# Substitutions in a minibinder against a Curtobacterium GIY-YIG nuclease family protein

The target was a GIY-YIG nuclease family protein from an unclassified Curtobacterium.

Target sequence: MPLSSDERKTYRVYALVDPTNGVPYYVGQTANTLANRRQDHVRKSGNTRKGTWVRGLLSNHLEPQIVLLEELTGHRRDAYEREAYWIRKLRDEGQPLLN

Starting binder: SAERRRLKRLIRFIKRFIRITYRDLVRKIREFREKVAAGELSEEERKEALADIAFTYRELGNFIKLLRKYRRALRRAA

Computed backbone of the complex, before any changes:
Amino acid sequence: MPLSSDERKTYRVYALVDPTNGVPYYVGQTANTLANRRQDHVRKSGNTRKGTWVRGLLSNHLEPQIVLLEELTGHRRDAYEREAYWIRKLRDEGQPLLN
Amino acid sequence: SAERRRLKRLIRFIKRFIRITYRDLVRKIREFREKVAAGELSEEERKEALADIAFTYRELGNFIKLLRKYRRALRRAA
């Protein structure tokens, strides 16, 4: 059952990180644990630049590492706003995000 | 050199991720202890919390290994 965007929950804004060099390549948000969300990325890779990167890691017997950037309680739209903030911030710092 | 600048940038970012992950780990352990003391965790919830703590500990360890790797590389580049 999909989550309602008007329900207050704890959201986690996170980065997926290349385990070989520590560089963040993707920022996302989730109401789930980071461990579960990382496994979702491993199990389901889309036809996106992020999905191609994850498949590249998997073909080398690696998995993306995940790090918490920010935790907040609010609505899904608040999580999206903070996700956008972190995307801009990390790109401004020179990170090669695939978003 | 460009290599030294790259390594210093990587070290700075890895240190930030270590600080963030360490803070997260400490918070999870504190919250776990509080809920155990309050009798607020089912057996399933206890196992899930411990697994999440273990996961966070492993993530922290991986960042620490990367930091050590890059500090050695920086010393060699000096």
């Amino acid at each position: 059952m999909p989550l309602s965007s008007d329900e207050r929950k704890t959201y986690r804004v996170y980065a997926l990180v290349d385990p070989t060099n520590g560089v963040p390549y993707y920022v996302g948000q989730t109401a789930n644990t980071l461990a579960n969300r990382r496994q979702d990325h491993v199990r389901k890779s889309g036809n996106t630049r992020k999905g191609t990167w994850v498949r590249g890691l998997l073909s080398n017997h690696l998995e993306p590492q995940i790090v918490l950037l920010e935790e907040l309680t609010g609505h899904r739209r608040d999580a999206y706003e903070r996700e956008a903030y972190w995307i801009r911030k990390l790109r401004d710092e020179g990170q090669p995000l695939l978003n | 050199s460009a290599e030294r600048r790259r390594l210093k940038r990587l070290i700075r970012f890895i240190k930030r991720f270590i600080r963030i992950t360490y803070r997260d780990l400490v918070r999870k352990i504190r919250e776990f202890r509080e809920k155990v003391a309050a009798g607020e965790l089912s057996e399933e919830e206890r196992k899930e919390a411990l697994a999440d703590i273990a996961f966070t500990y492993r993530e922290l360890g991986n960042f620490i290994k990367l930091l050590r790797k890059y500090r050695r590389a920086l010393r060699r580049a000096a």

Nothing was measured at the bench; all structures and effects on binding were computed predictions.

## Variant 1

The binder received F to Y at position 55, E to K at 59 and Y to F at 70, all in helix 2. F55 had rested against target L34, A35, R38 and I66, while E59 hydrogen-bonded to target Q65 and the I66 backbone, and Y70 to the target N21 backbone. Predicted binding was greatly reduced, and no reliable complex emerged. Lysine probably could not replace glutamate as a hydrogen-bond acceptor, though the other substitutions may have contributed.

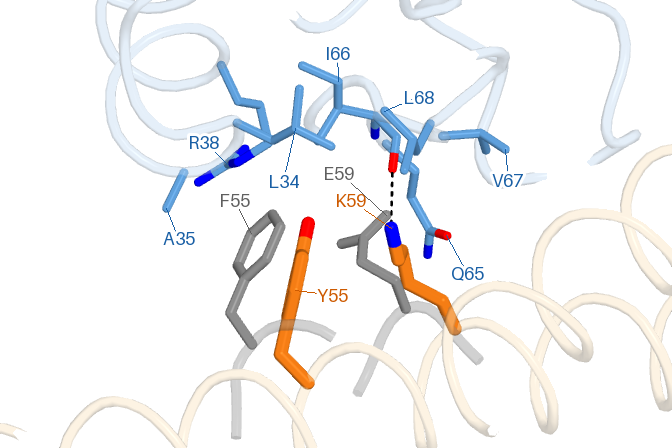
F to Y at 55 and E to K at 59 near target R38, Q65 and I66, with old side chains gray, new ones orange and target residues blue. Here and below, any dashes link polar atoms that lie close in one sampled model; only those that persist from model to model count as bonds in the text.

## Variant 2

D to L at position 24, in helix 1, came with N to G at 62. D24 had lain against target L68, and N62 had grazed target Q65. The modelled interface improved, and both were kept. The new residues had the same partners. Leucine plausibly suited the nonpolar L68 better than a carboxylate did, but its effect was not isolated.

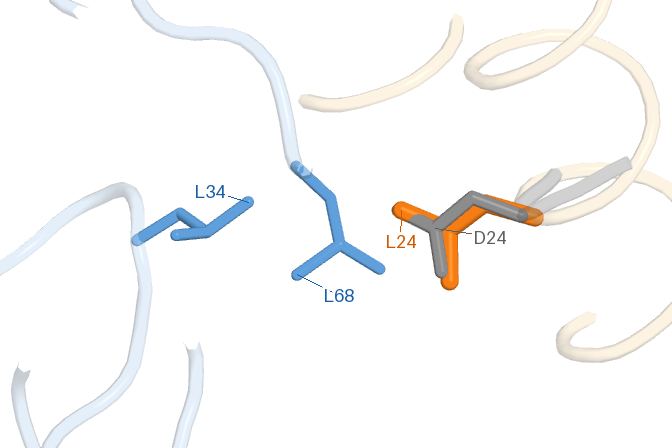
D to L at 24, beside target L34 and L68.

## Variant 3

This variant combined R to A at position 12, F to L at 13 and D to M at 52. Only F13 had steady target partners, E93 and Q95. Predicted binding was essentially unchanged, so the set was dropped. L13 retained Q95 and M52 reached target T33 and A35, without a net gain.

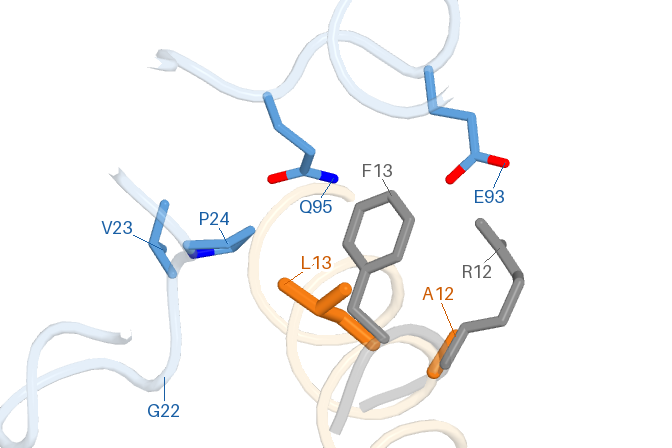
F to L at 13 and R to A at 12, with target E93 and Q95.

## Variant 4

Helix 2 took G to L at position 62, F to M at 63 and L to I at 66. G62 had skimmed target Q65, F63 had covered target V17, Q65 and V67, and L66 had met target N21. The combination was predicted to be strongly deleterious. L62 pressed on Q65, M63 kept only V67, and binder I66 stayed on N21. Binder F55 lost target R38, and E59 its bond to the target I66 backbone, suggesting that the helix had shifted.

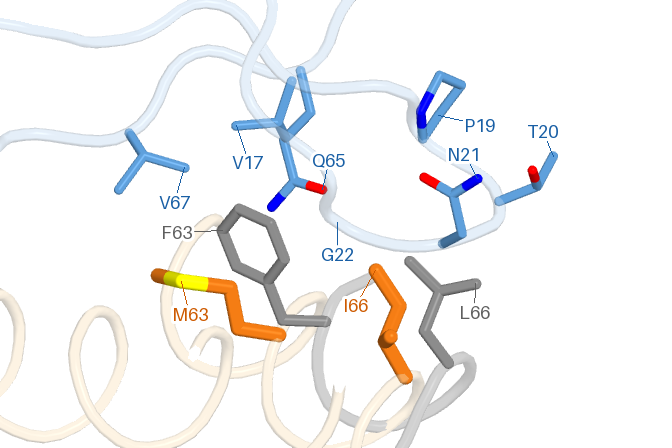
L to I at 66 and F to M at 63, with target V17, N21 and V67.

## Variant 5

F to Y at position 55 was paired with E to D at 59. F55 had occupied the target's L34, A35, R38 and I66 patch, and E59 had bonded to target Q65 and I66. Expected affinity fell sharply, with no dependable binding mode. Aspartate may have been too short for those bonds, or the tyrosine hydroxyl poorly accommodated.

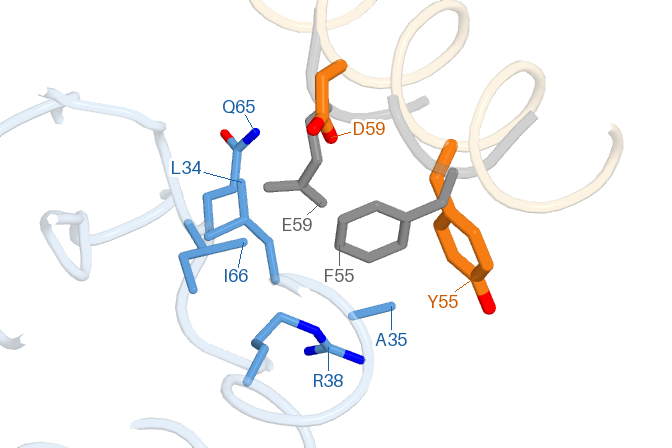
F to Y at 55 and E to D at 59, laid onto the earlier pose near target R38, Q65 and I66.

## Variant 6

The substitutions were F to L at position 13, E to K at 44 and R to Q at 68. F13 had contacted target E93 and Q95; the others had no lasting partners. Predicted binding improved, making this the best design so far. L13 lightly touched target G22, P24 and Q95, and binder I14 gained G22, while K44 and Q68 stayed off the interface. Because L13 also appeared in the neutral variant 3, it could not be credited alone.

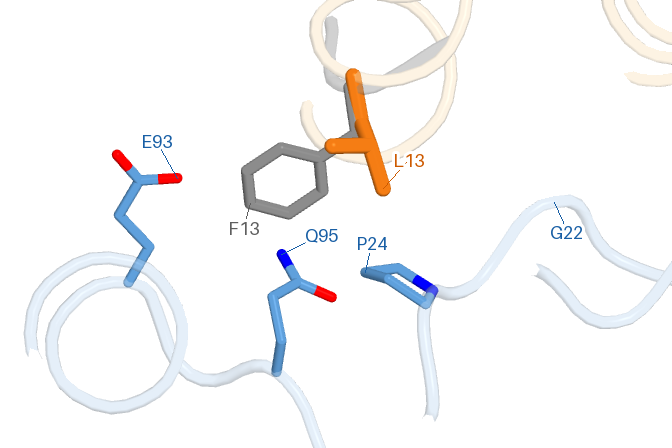
F to L at 13, near target G22, P24, E93 and Q95.

## Variant 7

Here F to Y at position 55 accompanied E to I at 59. F55 had touched target A35, R38 and I66, and E59 had hydrogen-bonded to target Q65 and I66. The modelled interface deteriorated. Y55 bonded to R38 and kept I66, while I59 merely leaned on Q65. The new bond apparently could not repay the loss of the glutamate's bonds and of binder K69's bond to the target T20 backbone.

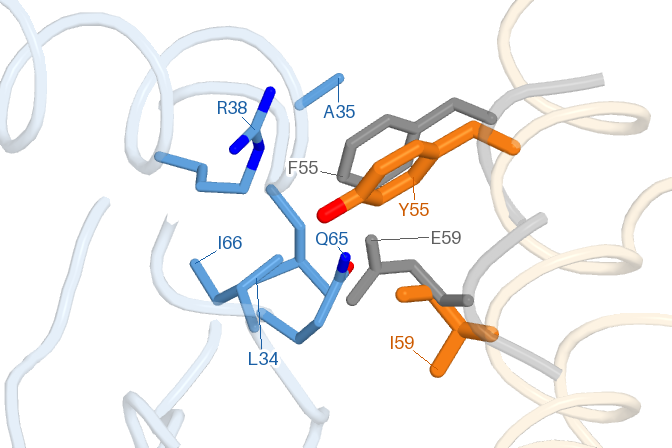
F to Y at 55 and E to I at 59, with target R38, Q65 and I66.

## Variant 8

I to A at position 14 was combined with F to Y at 32 and Y to H at 70. I14 had touched target G22, F32 had no steady partner, and Y70 had lain against target N21, bonding to its backbone. The set was predicted to be beneficial and was carried forward. H70 preserved both interactions, A14 and Y32 made no stable contact, and binder I20 moved from target L68 to V67. These contacts did not clearly explain the gain.

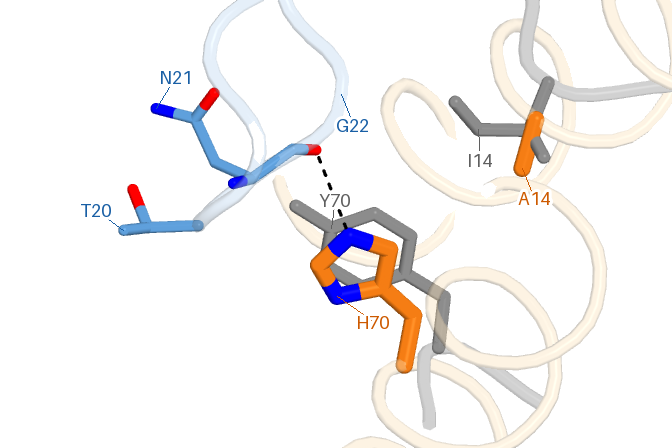
Y to H at 70 and I to A at 14, by target T20, N21 and G22.

## Variant 9

K to R at position 47, K to R at 65 and R to E at 71 altered helix 2 residues without steady target contacts. The predicted effect was neutral, and they were not kept. The replacements also stayed off the interface, which probably explained the result.

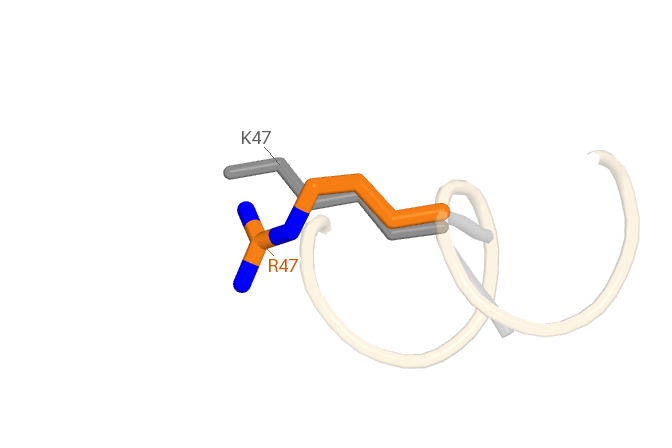
K to R at 47, with no target residue close enough to draw.

## Variant 10

Helix 1 received R to W at position 16 and I to L at 20. R16 had formed a salt bridge with target E93 near the like-charged K89, and I20 had touched target V67. Predicted binding was about the same, and neither was retained. W16 lay against target L69, W86 and L90, while L20 kept V67. Nonpolar packing may have roughly replaced the salt bridge.

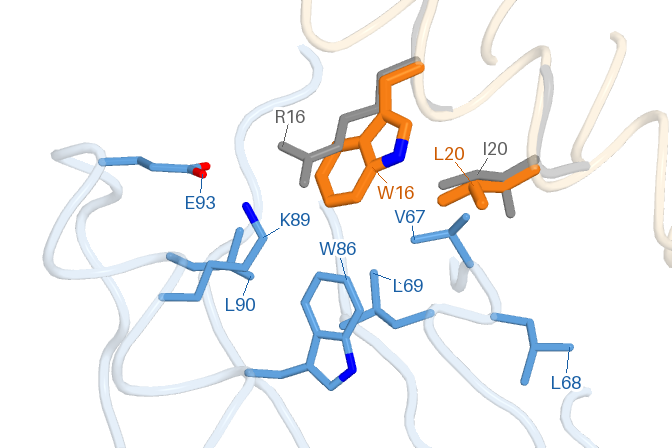
R to W at 16 and I to L at 20, with target V67, W86, L90 and E93.

## Variant 11

Next came L to K at position 10, F to W at 17 and H to Y at 70. L10 had brushed target N21 and V23, F17 had covered target V17, P24 and V67, and H70 had bonded to N21. With expected affinity unchanged, the best design so far stood. K10 and W17 kept those contacts, and W17 added a bond to the target G22 backbone. Losses elsewhere possibly offset it, including hydrogen bonds from binder positions 59 and 70.

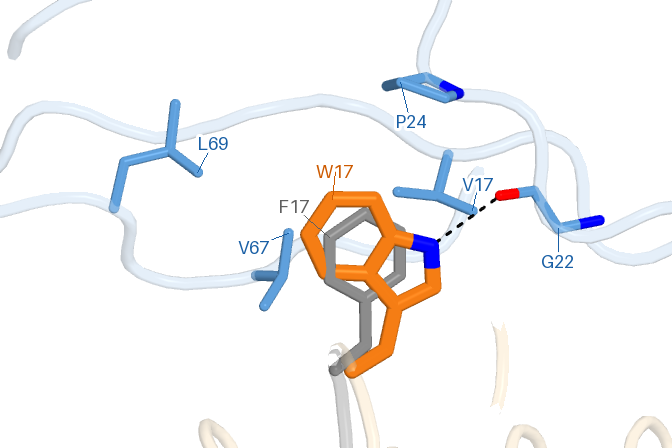
F to W at 17, among target V17, G22, P24 and V67.

## Variant 12

This variant carried F to M at position 17, I to A at 20 and F to D at 55. F17 had contacted target V17, P24 and V67, I20 had shared V67, and F55 had filled the patch around target A35. Predicted binding was reduced. M17 kept its partners, but A20 only grazed the target and D55 retained just A35. Lost hydrophobic packing was the likely cause.

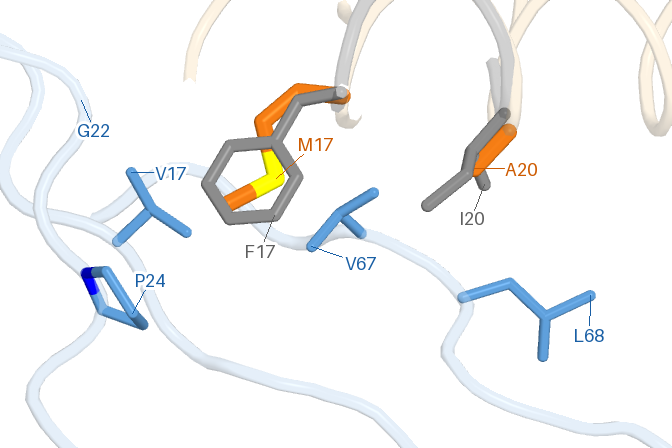
F to M at 17 and I to A at 20, with target V17, P24 and V67.

## Variant 13

L to E at position 13 joined R to L at 16 and F to Q at 63. L13 had rested on target V23, P24 and Q95, R16 had paired with target E93, and F63 had covered target V17, Q65 and V67. The set was expected to reduce affinity severely, and the binder could not be placed reliably. Putting polar groups against nonpolar surfaces while removing a salt bridge was a plausible cause.

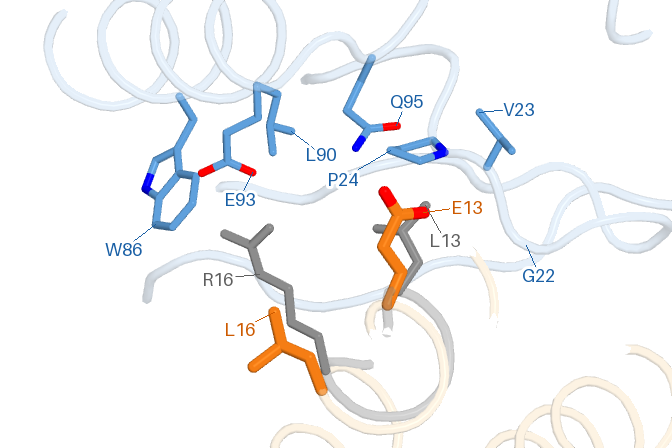
L to E at 13 and R to L at 16, laid onto the earlier pose near target P24, E93 and Q95.

## Variant 14

The same sites took L to A at position 13, R to Y at 16 and F to L at 63, replacing residues that had met target P24, E93 and V17, respectively, among others. Predicted binding was greatly reduced, with no convincing complex. Keeping position 63 nonpolar did not rescue this combination, perhaps because the ring's size and shape mattered.

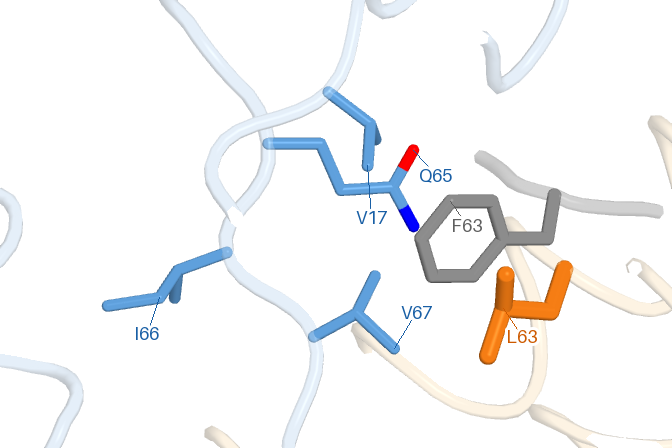
F to L at 63, beside target V17, Q65 and V67.

## Variant 15

V to S at position 36, E to P at 43 and R to A at 76 involved no residue in steady contact with the target. The modelled interface was no better or worse, and the set was left behind. No new contacts formed. Proline was possibly tolerated because it sat near the start of helix 2.

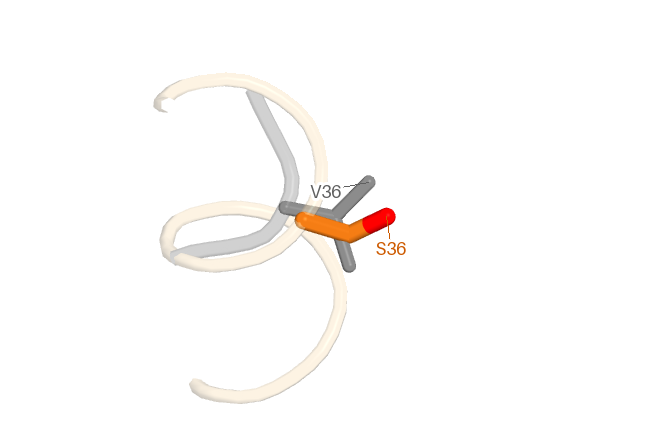
V to S at 36, with no target residue within drawing range.

## Variant 16

R to K at position 16 came with G to N at 62 and F to A at 63. R16 had paired with target E93, G62 had grazed target Q65, and F63 had spanned target V17, Q65 and V67. The modelled interface deteriorated markedly. K16 preserved the salt bridge and N62 met Q65, but A63 lost steady contact, and binder F17 and F55 each lost a partner. Removing the ring seemed the likeliest cause, although reversing the earlier glycine substitution could have contributed.

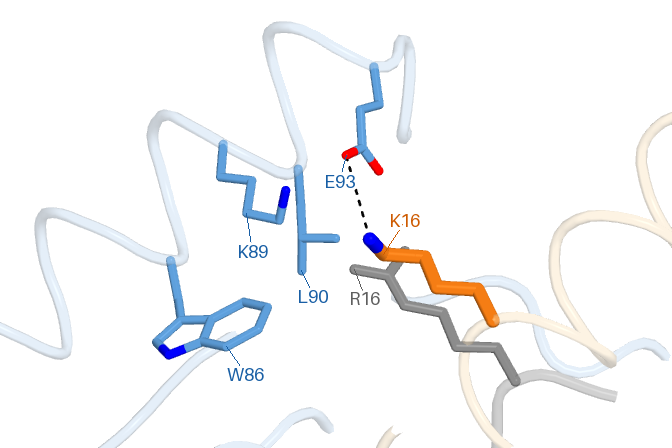
R to K at 16, near target W86, K89 and E93.

## Variant 17

The binder received L to D at position 13, L to Y at 24 and L to I at 66. L13 had touched target V23, P24 and Q95, while L24 met target L68 and L66 met target N21. Together they were predicted to be deleterious. D13 and Y24 gained hydrogen bonds to target Q95 and E71, respectively, and binder I66 contacted target P19, N21 and G22. However, D13 gave up nonpolar contacts and approached the negative target E93, which may have outweighed those gains.

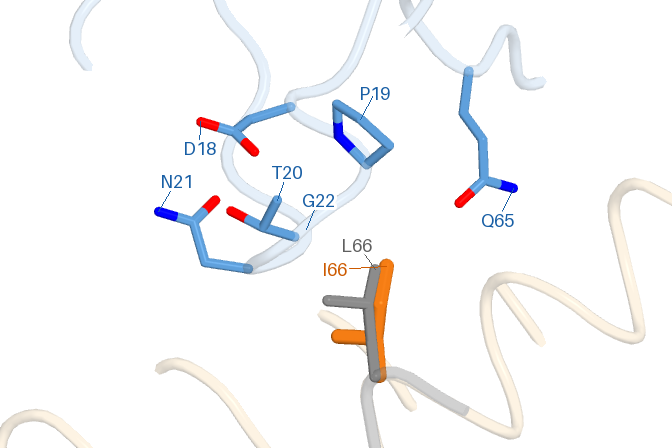
L to I at 66, against target P19, N21 and G22.

## Variant 18

L to I at position 10 accompanied E to L at 59 and F to D at 63. L10 had skimmed target N21 and V23, E59 had bonded to target Q65 and I66, and F63 had covered target V17, Q65 and V67. Expected affinity dropped steeply, and no trustworthy arrangement was found. Leucine could not supply side-chain hydrogen bonds, and aspartate probably suited the valines poorly.

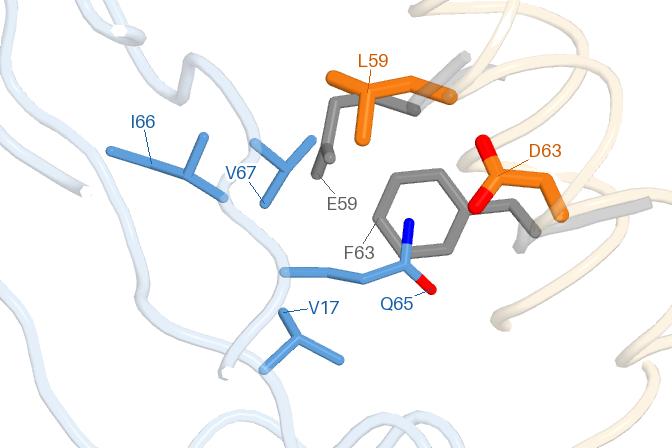
E to L at 59 and F to D at 63, laid onto the earlier pose by target V17, Q65 and V67.

## Variant 19

The substitutions were L to K at position 10, F to V at 55 and F to Y at 63. L10 had brushed target N21 and V23, while F55 and F63 had occupied the patches around target A35 and V17. Predicted binding was much reduced. K10 met V23 and Y63 retained target V17 and V67, but V55 scarcely reached A35, and binder E59 lost a backbone hydrogen bond with target Q65. Valine was probably too small, though the added hydroxyl at 63 may also have interfered.

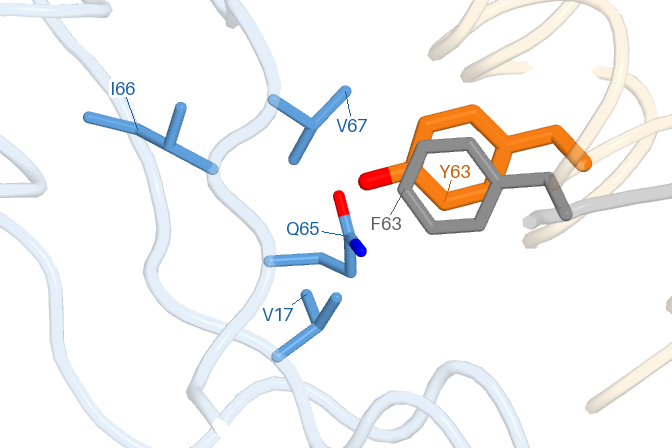
F to Y at 63, with target V17, Q65 and V67.

## The best design and what the predictions favored

Variant 8 was the best overall, with predicted binding greatly improved over the start. It combined the substitutions of variants 2, 6 and 8.

Final binder: SAERRRLKRLIRLAKRFIRITYRLLVRKIREYREKVAAGELSEKERKEALADIAFTYRELGGFIKLLQKHRRALRRAA

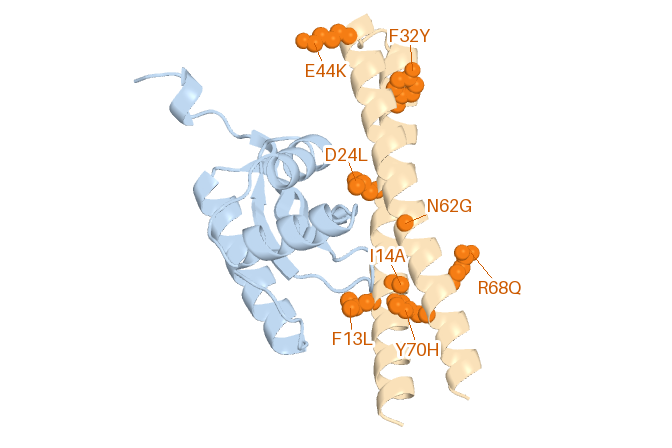
The final complex, with the target pale blue, the binder pale orange and side chains that differ from the start as orange spheres.

On binder helix 2, the predictions favored phenylalanine at 55 against target L34, A35, R38 and I66, glutamate at 59 bonding to the target strand at Q65 and I66, and phenylalanine at 63 over target V17, Q65 and V67. Every variant altering any of these fared worse, even with conservative replacements, although none was changed alone. Glycine at 62 accompanied the better designs, and binder L66, K69 and H70 held the target's T20 and N21 loop through packing and hydrogen bonds to its backbone.

On helix 1, they favored nonpolar side chains at 13, 17, 20 and 24, facing target V17, V23, P24, V67 and L68. Binder R16 and R27 added salt bridges to target E93 and E71, although tryptophan at 16 or 17 was tolerated in the combinations tried.

The predictions argued against shrinking the rings at 55 and 63, replacing E59, or placing acidic residues at 13, 55 or 63. Extra hydrogen bonds did not appear to compensate for disturbing those contacts.